Designing an antibody Fv against the chaperone IbpA

This site on IbpA, an HSP20 family molecular chaperone from Bacillaceae, poses a mixed chemical problem. Aromatic rings and prolines, which favor burial, lie among acids and amides, which need polar partners once water is displaced.

Target sequence: MGSKKEPNEFEKWLEILLADPFTDYLDETIFRVDVFETEEHYIIEANLPLCTVNQIKVKCHNNTAIIQAYEQNNDYKERSVQLPFTLTDRDVRAYFENDILEVRISKDTIDKCKENVRNIRVSHEGY

Starting Fv: VH: EVQLLESGGGLVQPGGSLRLSCAASGFTLSSYHMAWVRQAPGKGLEWVSLLIGGSDKTYYADSVKGRFTISRDNSKNTLFLQMNRLRVEDTAVYFCVRGKDYYTREFGLWGRGTLVTVSS VL: DIQMTQSPSTLSASVGDRVTMTCRASQTIFIFLAWYQQKPGKAPKLLIYQASTLQSGIPSRFSGSGSGTEFTLTISSLQPDDVATYYCQQTLLYYTFGLGTKVEIK

Folding the sequences together gives this model.
């Protein structure tokens, strides 16, 4: 029996997100998204097997990361992840490789961006 | 042009039933979270029911669970609230509401409300 | 359930005053908080969502702040058109509204 650690704020939020039946609905009907943390980042991963890097747009607005996929056949899918903190004061990078979009959000804060919507360049070679 | 118009409110006796309608125009109702929020005279706001956009999954406040049913008719772009076994404490203005956006839970669009009075 | 407590219940101020009201959650709701304005006989109107984001079309004299369990709505310079009741709402786990803060002009 392993020891139980008290969850941090992000872990508390993630438990609520995963228990919400709307999360399951979106994963099944739009595209799957996984959210987790590393030591230095919060990570959003989206499985986009029908896209190339040029068919994916990532936008940030306040606490929301918006993933837009312009799939084959001109199908459009959009999924938004509402985080428990604002993104305006955080570095956000996006990478696409092996059918997985990774949106990498720094845990460190910086000066806030003044734009209402911030477009995040999606790089093909990223880490 | 984007609007919600409630109807079907009125006077009903305790134990009675009433069906509220909410006609949506300017958007496809089934694409959004839709909800009912009520306000008793002189009181605050109380969420009543939720219908999740893109599905038939429904949720209810404990005070109405088992008595109220939220539903929609996509061909008429209309939301409904079937209210059964009504009680005096169900007396309120009932608002039809829509989520601000497809993916948010804030209520960005409100109808004018329809008054339901439950009294003998 | 997550309970929302608003204070004060009634607030009187003069035109031009800076007005502040608070909303407290019984457990952390992170930044999942909305503010609504309701004028007598009218439906509520969304002012602020995600604690601090101003809804389109809302005057810039309105602002929101806070996270976790403590949140504040501020009107930087009260106008006669701002006489209303203001409600907070948590949007993390279904929906719970506060009881409202009624703003009046002296």
């Amino acid at each position: 029996m392993g020891s139980k650690k008290e969850p941090n704020e992000f872990e508390k939020w993630l438990e609520i997100l995963l228990a919400d039946p709307f999360t399951d609905y979106l994963d099944e009907t739009i595209f799957r998204v996984d959210v987790f943390e590393t030591e230095e980042h919060y990570i959003i991963e989206a499985n986009l097997p029908l896209c190339t890097v040029n068919q994916i747009k990532v936008k940030c607005h306040n606490n929301t990361a918006i993933i837009q996929a312009y799939e084959q056949n001109n199908d459009y899918k959009e999924r938004s992840v509402q985080l428990p903190f604002t993104l305006t004061d955080r570095d956000v990078r996006a990478y696409f490789e092996n059918d997985i979009l990774e949106v990498r959000i720094s845990k460190d804060t910086i000066d806030k961006c003044k734009e209402n919507v911030r477009n995040i360049r999606v790089s093909h070679e990223g880490y | 042009e984007v609007q919600l118009l409630e109807s079907g409110g009125g006077l009903v006796q305790p134990g009675g039933s009433l069906r509220l309608s909410c006609a949506a125009s300017g958007f496809t109702l089934s694409s959004y979270h839709m909800a009912w929020v009520r306000q008793a005279p002189g009181k605050g706001l109380e969420w009543v029911s939720l219908l999740i956009g893109g599905s038939d999954k429904t949720y209810y406040a404990d005070s109405v669970k088992g008595r109220f049913t939220i539903s929609r008719d996509n061909s008429k772009n209309t939301l409904f609230l079937q209210m059964n076994r009504l009680r005096v404490e169900d007396t309120a203005v009932y608002f039809c509401v829509r989520g601000k956006d497809y993916y948010t839970r804030e209520f960005g669009l409100w109808g004018r409300g329809t008054l339901v009075t439950v009294s003998s | 359930d997550i309970q929302m407590t608003q204070s004060p219940s009634t607030l009187s101020a003069s035109v031009g005053d800076r007005v502040t009201m608070t909303c407290r959650a019984s457990q952390t709701i992170f930044i999942f908080l909305a503010w609504y304005q309701q004028k007598p006989g009218k439906a509520p109107k969304l002012l602020i969502y995600q604690a601090s984001t101003l809804q389109s079309g809302i005057p810039s004299r309105f602002s929101g702040s806070g996270s976790g369990t403590e949140f504040t709505l501020t009107i930087s310079s009260l106008q006669p058109d701002d006489v209303a009741t203001y409600y907070c709402q948590q949007t993390l786990l279904y929906y719970t509204f506060g009881l409202g803060t009624k703003v009046e002009i002296k």

Every structure and binding verdict here comes from computation, not experiment. Numbering is sequential along each chain.

Initially, the heavy-chain loops meet target Asp20, Pro21 and Phe22, while the light-chain loops cover the target's Trp13 helix, Asn63 and Pro84. Each round mutates the best design so far, the current lead, and mutations carry forward only where stated.

1. Problem: Rank heavy-chain G54K with light-chain F32L, Y49R and T53E against the current lead: which binds more strongly? Solution: The lead, by a wide predicted margin. Light-chain Phe32 packs against target Trp13, Gln82 and Pro84, a surface leucine may fill poorly. The variant has no reliable pose, so blame stays unassigned.

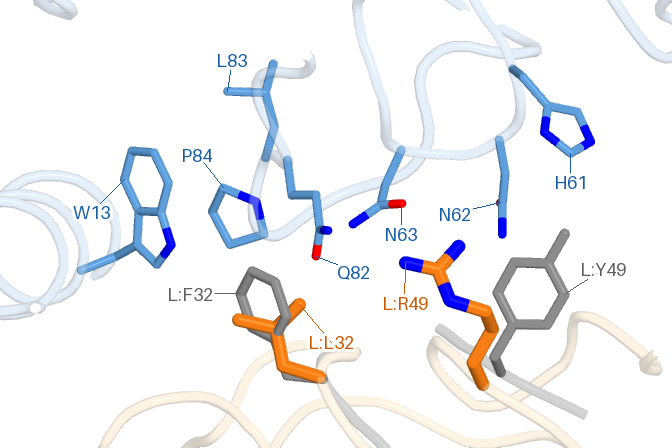
Light-chain F32L and Y49R near target Trp13, Asn62 and Pro84, with old side chains gray, new ones orange and target residues blue. These views use one predicted model apiece and draw its polar contacts as dashes; the text goes by what most predictions agree on, which may be fewer bonds.

2. Problem: Classify binding after heavy-chain Y59F and G99A as increased, decreased or unchanged. Solution: Increased, in the prediction, and both carry forward. Either ring at heavy-chain 59 rests on target Pro21, and position 99 makes no lasting contact. Light-chain Gln50 gains a hydrogen bond to target Asn62, suggesting an indirect adjustment.

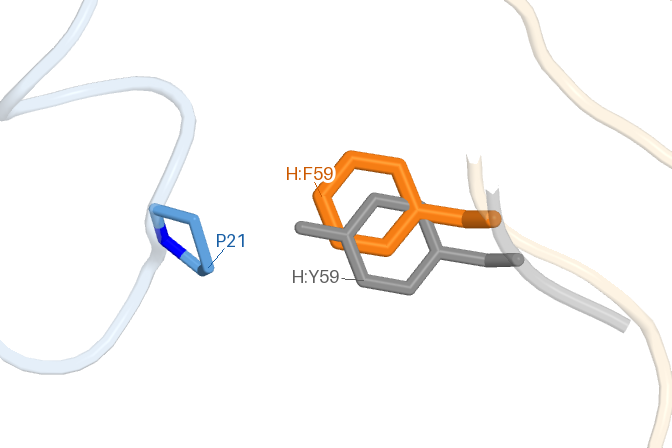
Heavy-chain Y59F beside target Pro21.

3. Problem: With heavy-chain H33N, I52V and G54T plus light-chain F30Q, does the binder become less sticky? Solution: Yes, it is predicted to be far less sticky. Heavy-chain His33 and Ile52 cover target Phe22, while light-chain Phe30 lies against target Glu9, Lys12, Trp13 and Pro84. Smaller or more polar replacements may weaken both patches, though their placement is uncertain.

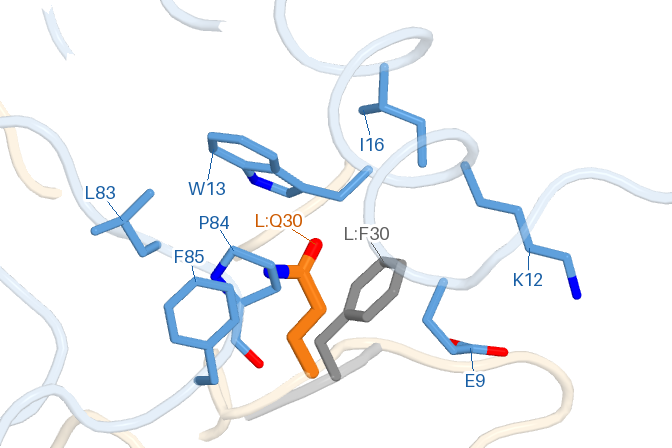
Light-chain F30Q, overlaid on the earlier pose, near target Lys12, Trp13 and Pro84.

4. Problem: Could heavy-chain F59Y with light-chain L93V cost the binder some grip? Solution: No, the modelled grip stays about the same, and the lead stands. The restored tyrosine still meets target Pro21, and the valine grazes target Ile16. Heavy-chain Tyr102 gains a hydrogen bond to the target's Glu78 backbone, perhaps offsetting those light-chain Gln50 loses to target Asn62 and Thr64.

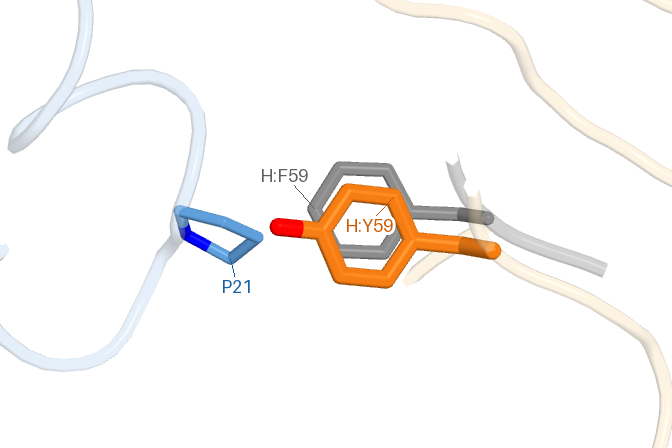
Heavy-chain F59Y beside target Pro21.

5. Problem: Do heavy-chain G54N, F59Y and Y102D with light-chain L92D damage the interface? Solution: Yes, predicted binding suffers greatly. Heavy-chain Tyr102 hydrogen-bonds to target Glu78, and light-chain Leu92 touches target Ile16. Aspartates would plausibly face repulsion at the first site and costly burial at the second, but no dependable pose confirms this.

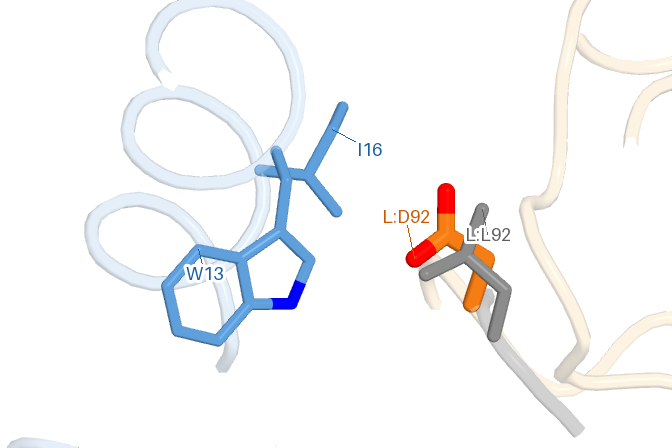
Light-chain L92D near target Trp13 and Ile16.

6. Problem: Is a variant with heavy-chain G53D, F59Y and K100L plus light-chain T91D expected to keep, gain or lose binding? Solution: It is expected to gain, and becomes the current lead. Heavy-chain 53 loses its backbone hydrogen bond to target Tyr25, and among the new residues only Tyr59 steadily touches the target, at Pro21. The benefit may be indirect: heavy-chain Leu50 now meets target Phe22, heavy-chain Lys57 forms a salt bridge with target Asp24, and heavy-chain Tyr103 hydrogen-bonds to target His61, although some light-chain contacts disappear.

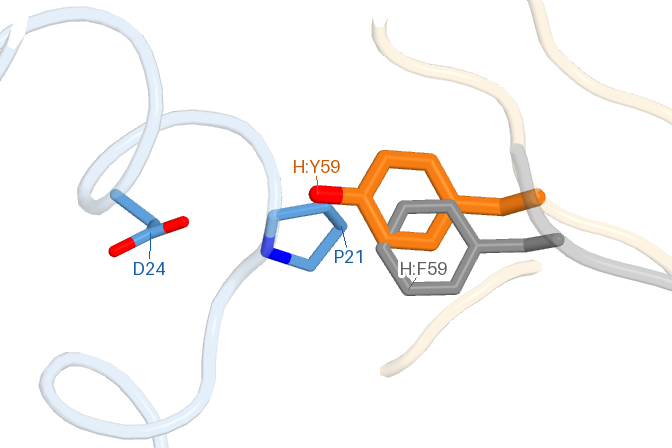
Heavy-chain F59Y near target Pro21 and Asp24.

7. Problem: Which binds more strongly, the current lead or heavy-chain L50N, I52E and R105S with light-chain I31L? Solution: The lead is predicted to be far stronger. Its heavy-chain Leu50, Ile52 and Arg105 surround target Phe22, and the arginine also pairs with target Asp20. The variant cannot be placed reliably, but probably sacrifices both nonpolar cover and charge pairing.

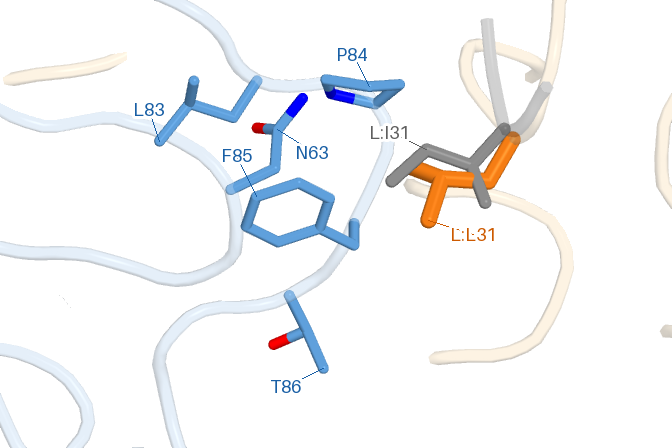
Light-chain I31L near target Asn63, Pro84 and Phe85.

8. Problem: Is binding increased, decreased or unchanged by heavy-chain T104D with light-chain D91Y? Solution: Sharply decreased, by computation. Heavy-chain 104 only brushes target Gln82 before and after, and light-chain 91 has no steady contact either way. The salt bridge from heavy-chain Lys57 to target Asp24 disappears, but the local contacts do not explain why.

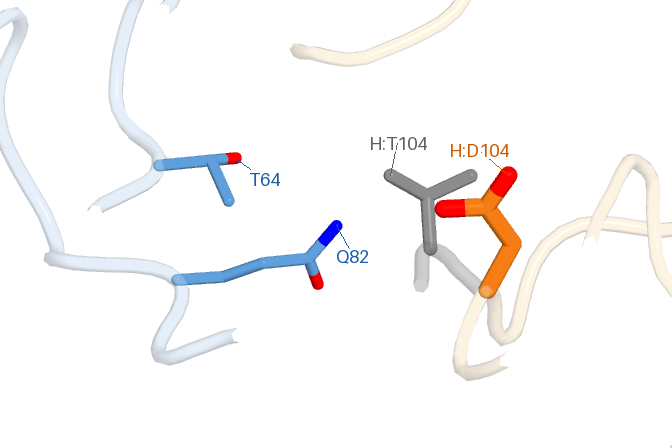
Heavy-chain T104D near target Thr64 and Gln82.

9. Problem: Does heavy-chain S55R with light-chain I31R, Y94L and Y95F make the binder less sticky? Solution: Yes, much less in the model, with no trustworthy pose. Light-chain Ile31 sits against target Asn63, Pro84 and Phe85, a largely nonpolar patch that may suit arginine poorly. The light-chain Tyr94 ring on target Pro21 is also removed.

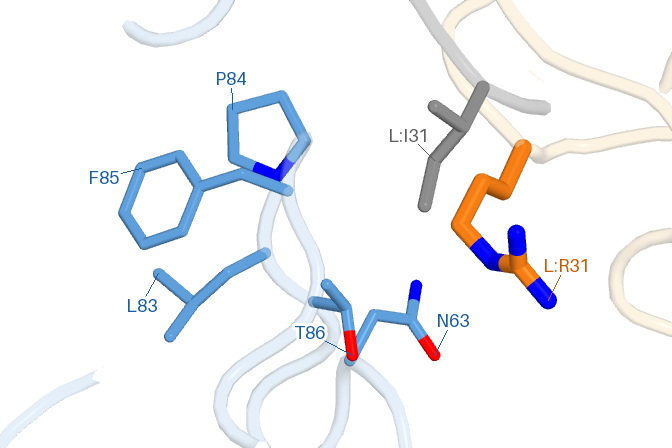
Light-chain I31R near target Asn63, Pro84 and Phe85.

10. Problem: Could heavy-chain H33T and L100E with light-chain D91V and L93P loosen the grip? Solution: Yes, the predicted grip loosens greatly. Heavy-chain Thr33 keeps contact with target Phe22, and light-chain 93 goes from grazing target Ile16 to packing against Ile16, Ala19 and Asp20. However, heavy-chain Lys57 releases target Asp24, and heavy-chain Tyr103 leaves target His61 and Ile66. These losses may outweigh the added packing.

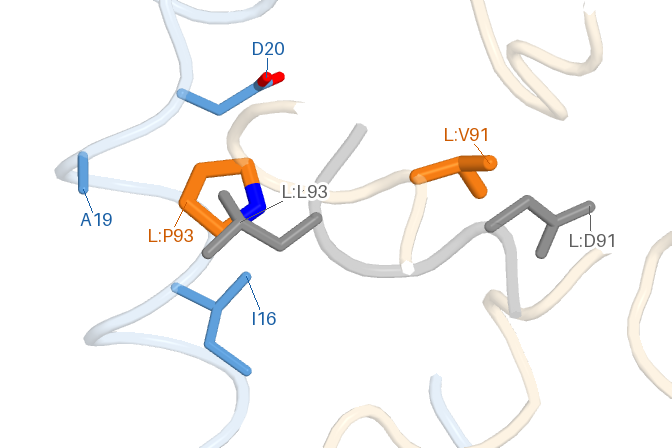
Light-chain L93P and D91V with target Ile16, Ala19 and Asp20.

11. Problem: Would light-chain F30W, F32N, Y49L and L92H damage the interface? Solution: Yes, binding is expected to suffer badly. Light-chain Phe30 and Phe32 flank target Pro84, and light-chain Leu92 covers target Ile16. A bulkier ring and more polar neighbors may spoil this fit, although the new arrangement is unresolved.

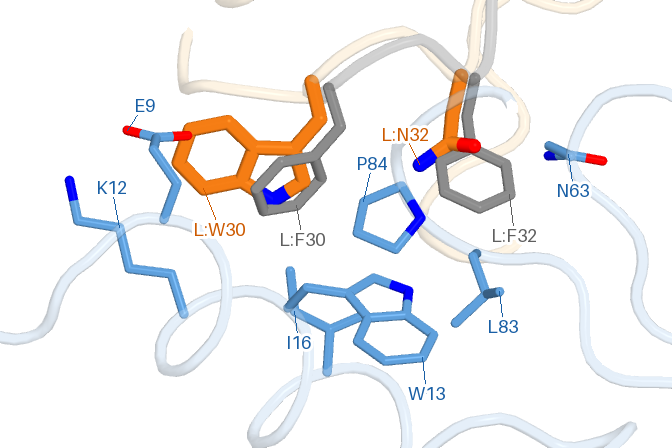
Light-chain F30W and F32N, overlaid on the earlier pose, near target Trp13 and Pro84.

12. Problem: Should heavy-chain Y59F with light-chain F30G, L92I and Y94W keep, gain or lose binding? Solution: A large loss is predicted, without a convincing pose. Glycine removes the light-chain ring that meets target Trp13 and Pro84, and tryptophan may crowd target Pro21. Neither effect is isolated.

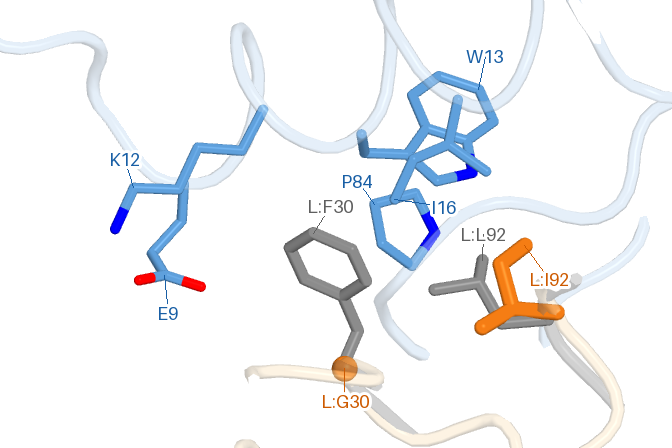
Light-chain F30G and L92I, overlaid on the earlier pose, near target Trp13, Ile16 and Pro84.

13. Problem: Rank heavy-chain Y59R with light-chain F30W against the current lead: which is stronger? Solution: The lead, by far, as modelled. Light-chain Trp30 keeps the old contacts, reaches target Ile16 and hydrogen-bonds to target Glu9, while heavy-chain Arg59 still touches target Pro21. Yet heavy-chain Leu50 and Arg105 lose target Phe22, and the salt bridge to target Asp24 breaks, which may cost more than the gains repay.

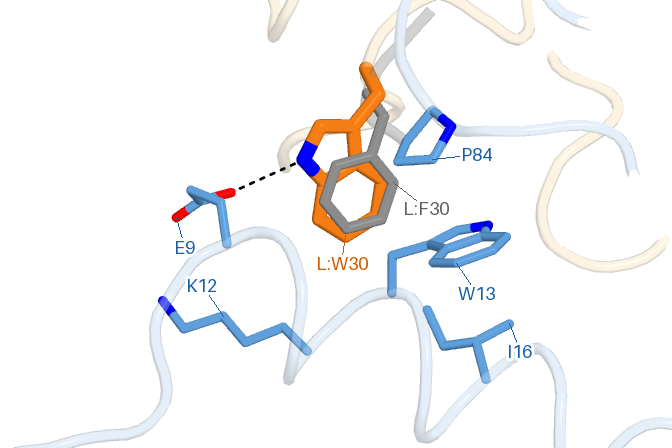
Light-chain F30W near target Glu9, Trp13 and Ile16.

14. Problem: Classify binding after heavy-chain G54E and R105Y as increased, decreased or unchanged. Solution: Greatly decreased, in the prediction. Heavy-chain Arg105 pairs with target Asp20 and hydrogen-bonds to target Gln82, and tyrosine cannot supply its charge. Glutamate also replaces a noncontacting glycine near an acidic surface. With the pose uncertain, either could contribute.

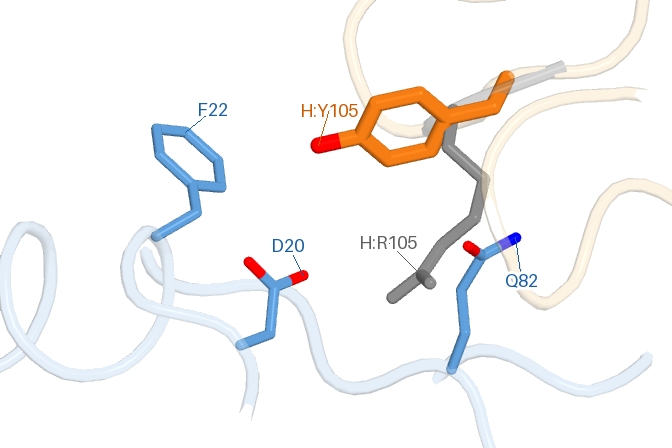
Heavy-chain R105Y near target Asp20, Phe22 and Gln82.

15. Problem: With heavy-chain G54R and T104S, does the binder become less sticky? Solution: No, it is predicted to become stickier, and both carry forward. Where glycine has no steady contact, heavy-chain Arg54 packs against target Glu78 and forms a salt bridge, while position 104 still skims target Gln82. Hydrogen bonds also appear from the heavy-chain Tyr103 backbone to target Gln82 and from light-chain Tyr49 to target Asn62. Charge pairing plausibly helps, but arginine is never tested alone, and lysine here does not rescue round 1.

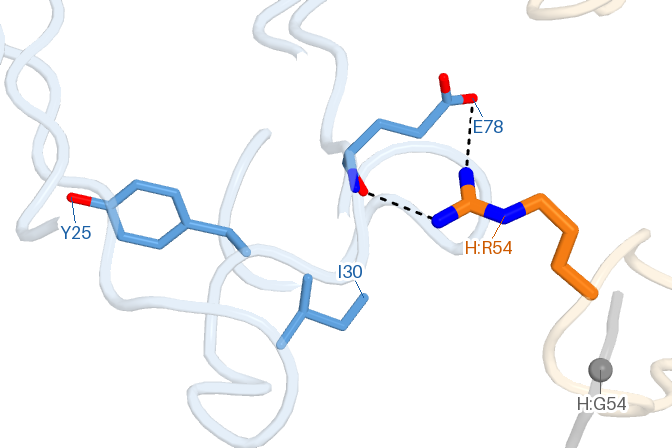
Heavy-chain G54R near target Tyr25, Ile30 and Glu78.

16. Problem: Could heavy-chain L50W with light-chain Y95D cost some grip? Solution: Yes, the computed grip is far looser. Both original residues touch target Phe22; tryptophan still does, but aspartate does not. Heavy-chain Lys57 loses target Asp24, and the heavy-chain Tyr103 backbone loses target Gln82, suggesting that the disturbance spreads.

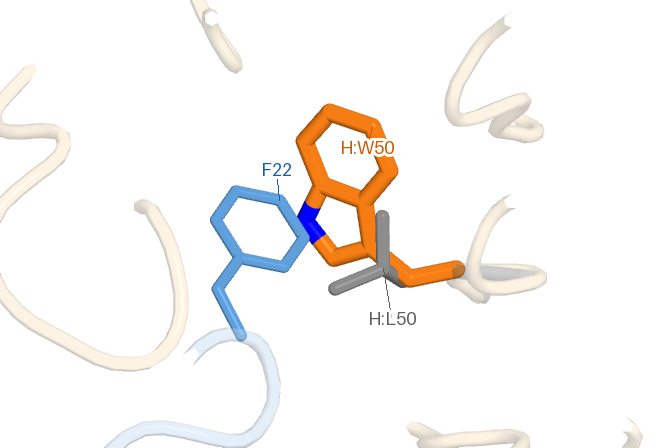
Heavy-chain L50W beside target Phe22, with the old binder overlaid on the new pose.

The best design comes from round 15 and is predicted to bind far better than the start. It carries heavy-chain G53D, G54R, G99A, K100L and T104S with light-chain T91D.

Final Fv: VH: EVQLLESGGGLVQPGGSLRLSCAASGFTLSSYHMAWVRQAPGKGLEWVSLLIDRSDKTYYADSVKGRFTISRDNSKNTLFLQMNRLRVEDTAVYFCVRALDYYSREFGLWGRGTLVTVSS VL: DIQMTQSPSTLSASVGDRVTMTCRASQTIFIFLAWYQQKPGKAPKLLIYQASTLQSGIPSRFSGSGSGTEFTLTISSLQPDDVATYYCQQDLLYYTFGLGTKVEIK

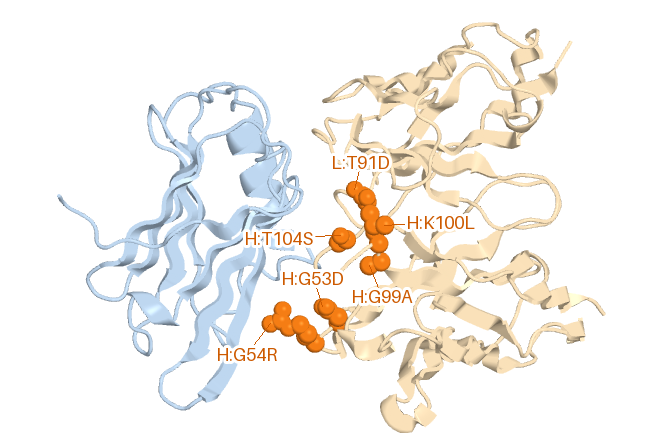
The final complex, with the target pale blue, the binder pale orange and side chains that differ from the start as orange spheres.

The predictions favor close nonpolar cover of two target patches. Pro21 and Phe22 take rings and aliphatic side chains from heavy-chain His33, Leu50, Ile52 and Tyr59 (or phenylalanine there), and from light-chain Tyr94 and Tyr95. The target's Trp13, Ile16 and Pro84 surface takes hydrophobic light-chain Phe30, Ile31, Phe32 and Leu92.

Around these patches, the models favor positive charges: heavy-chain Arg105, Lys57 and Arg54 face target Asp20, Asp24 and Glu78, respectively. Heavy-chain Tyr103 covers target Thr64 and Ile66, while light-chain Tyr49 and Gln50 hydrogen-bond to target Asn62 and Asn63. Light-chain Asp91 seems worth keeping despite lacking steady contact, since both variants replacing it fare badly.

Because mutations come in groups, individual preferences remain inferences. Overall, the predictions argue against shrinking or charging the hydrophobic contacts, replacing heavy-chain Arg105, or adding local packing at the expense of salt bridges elsewhere.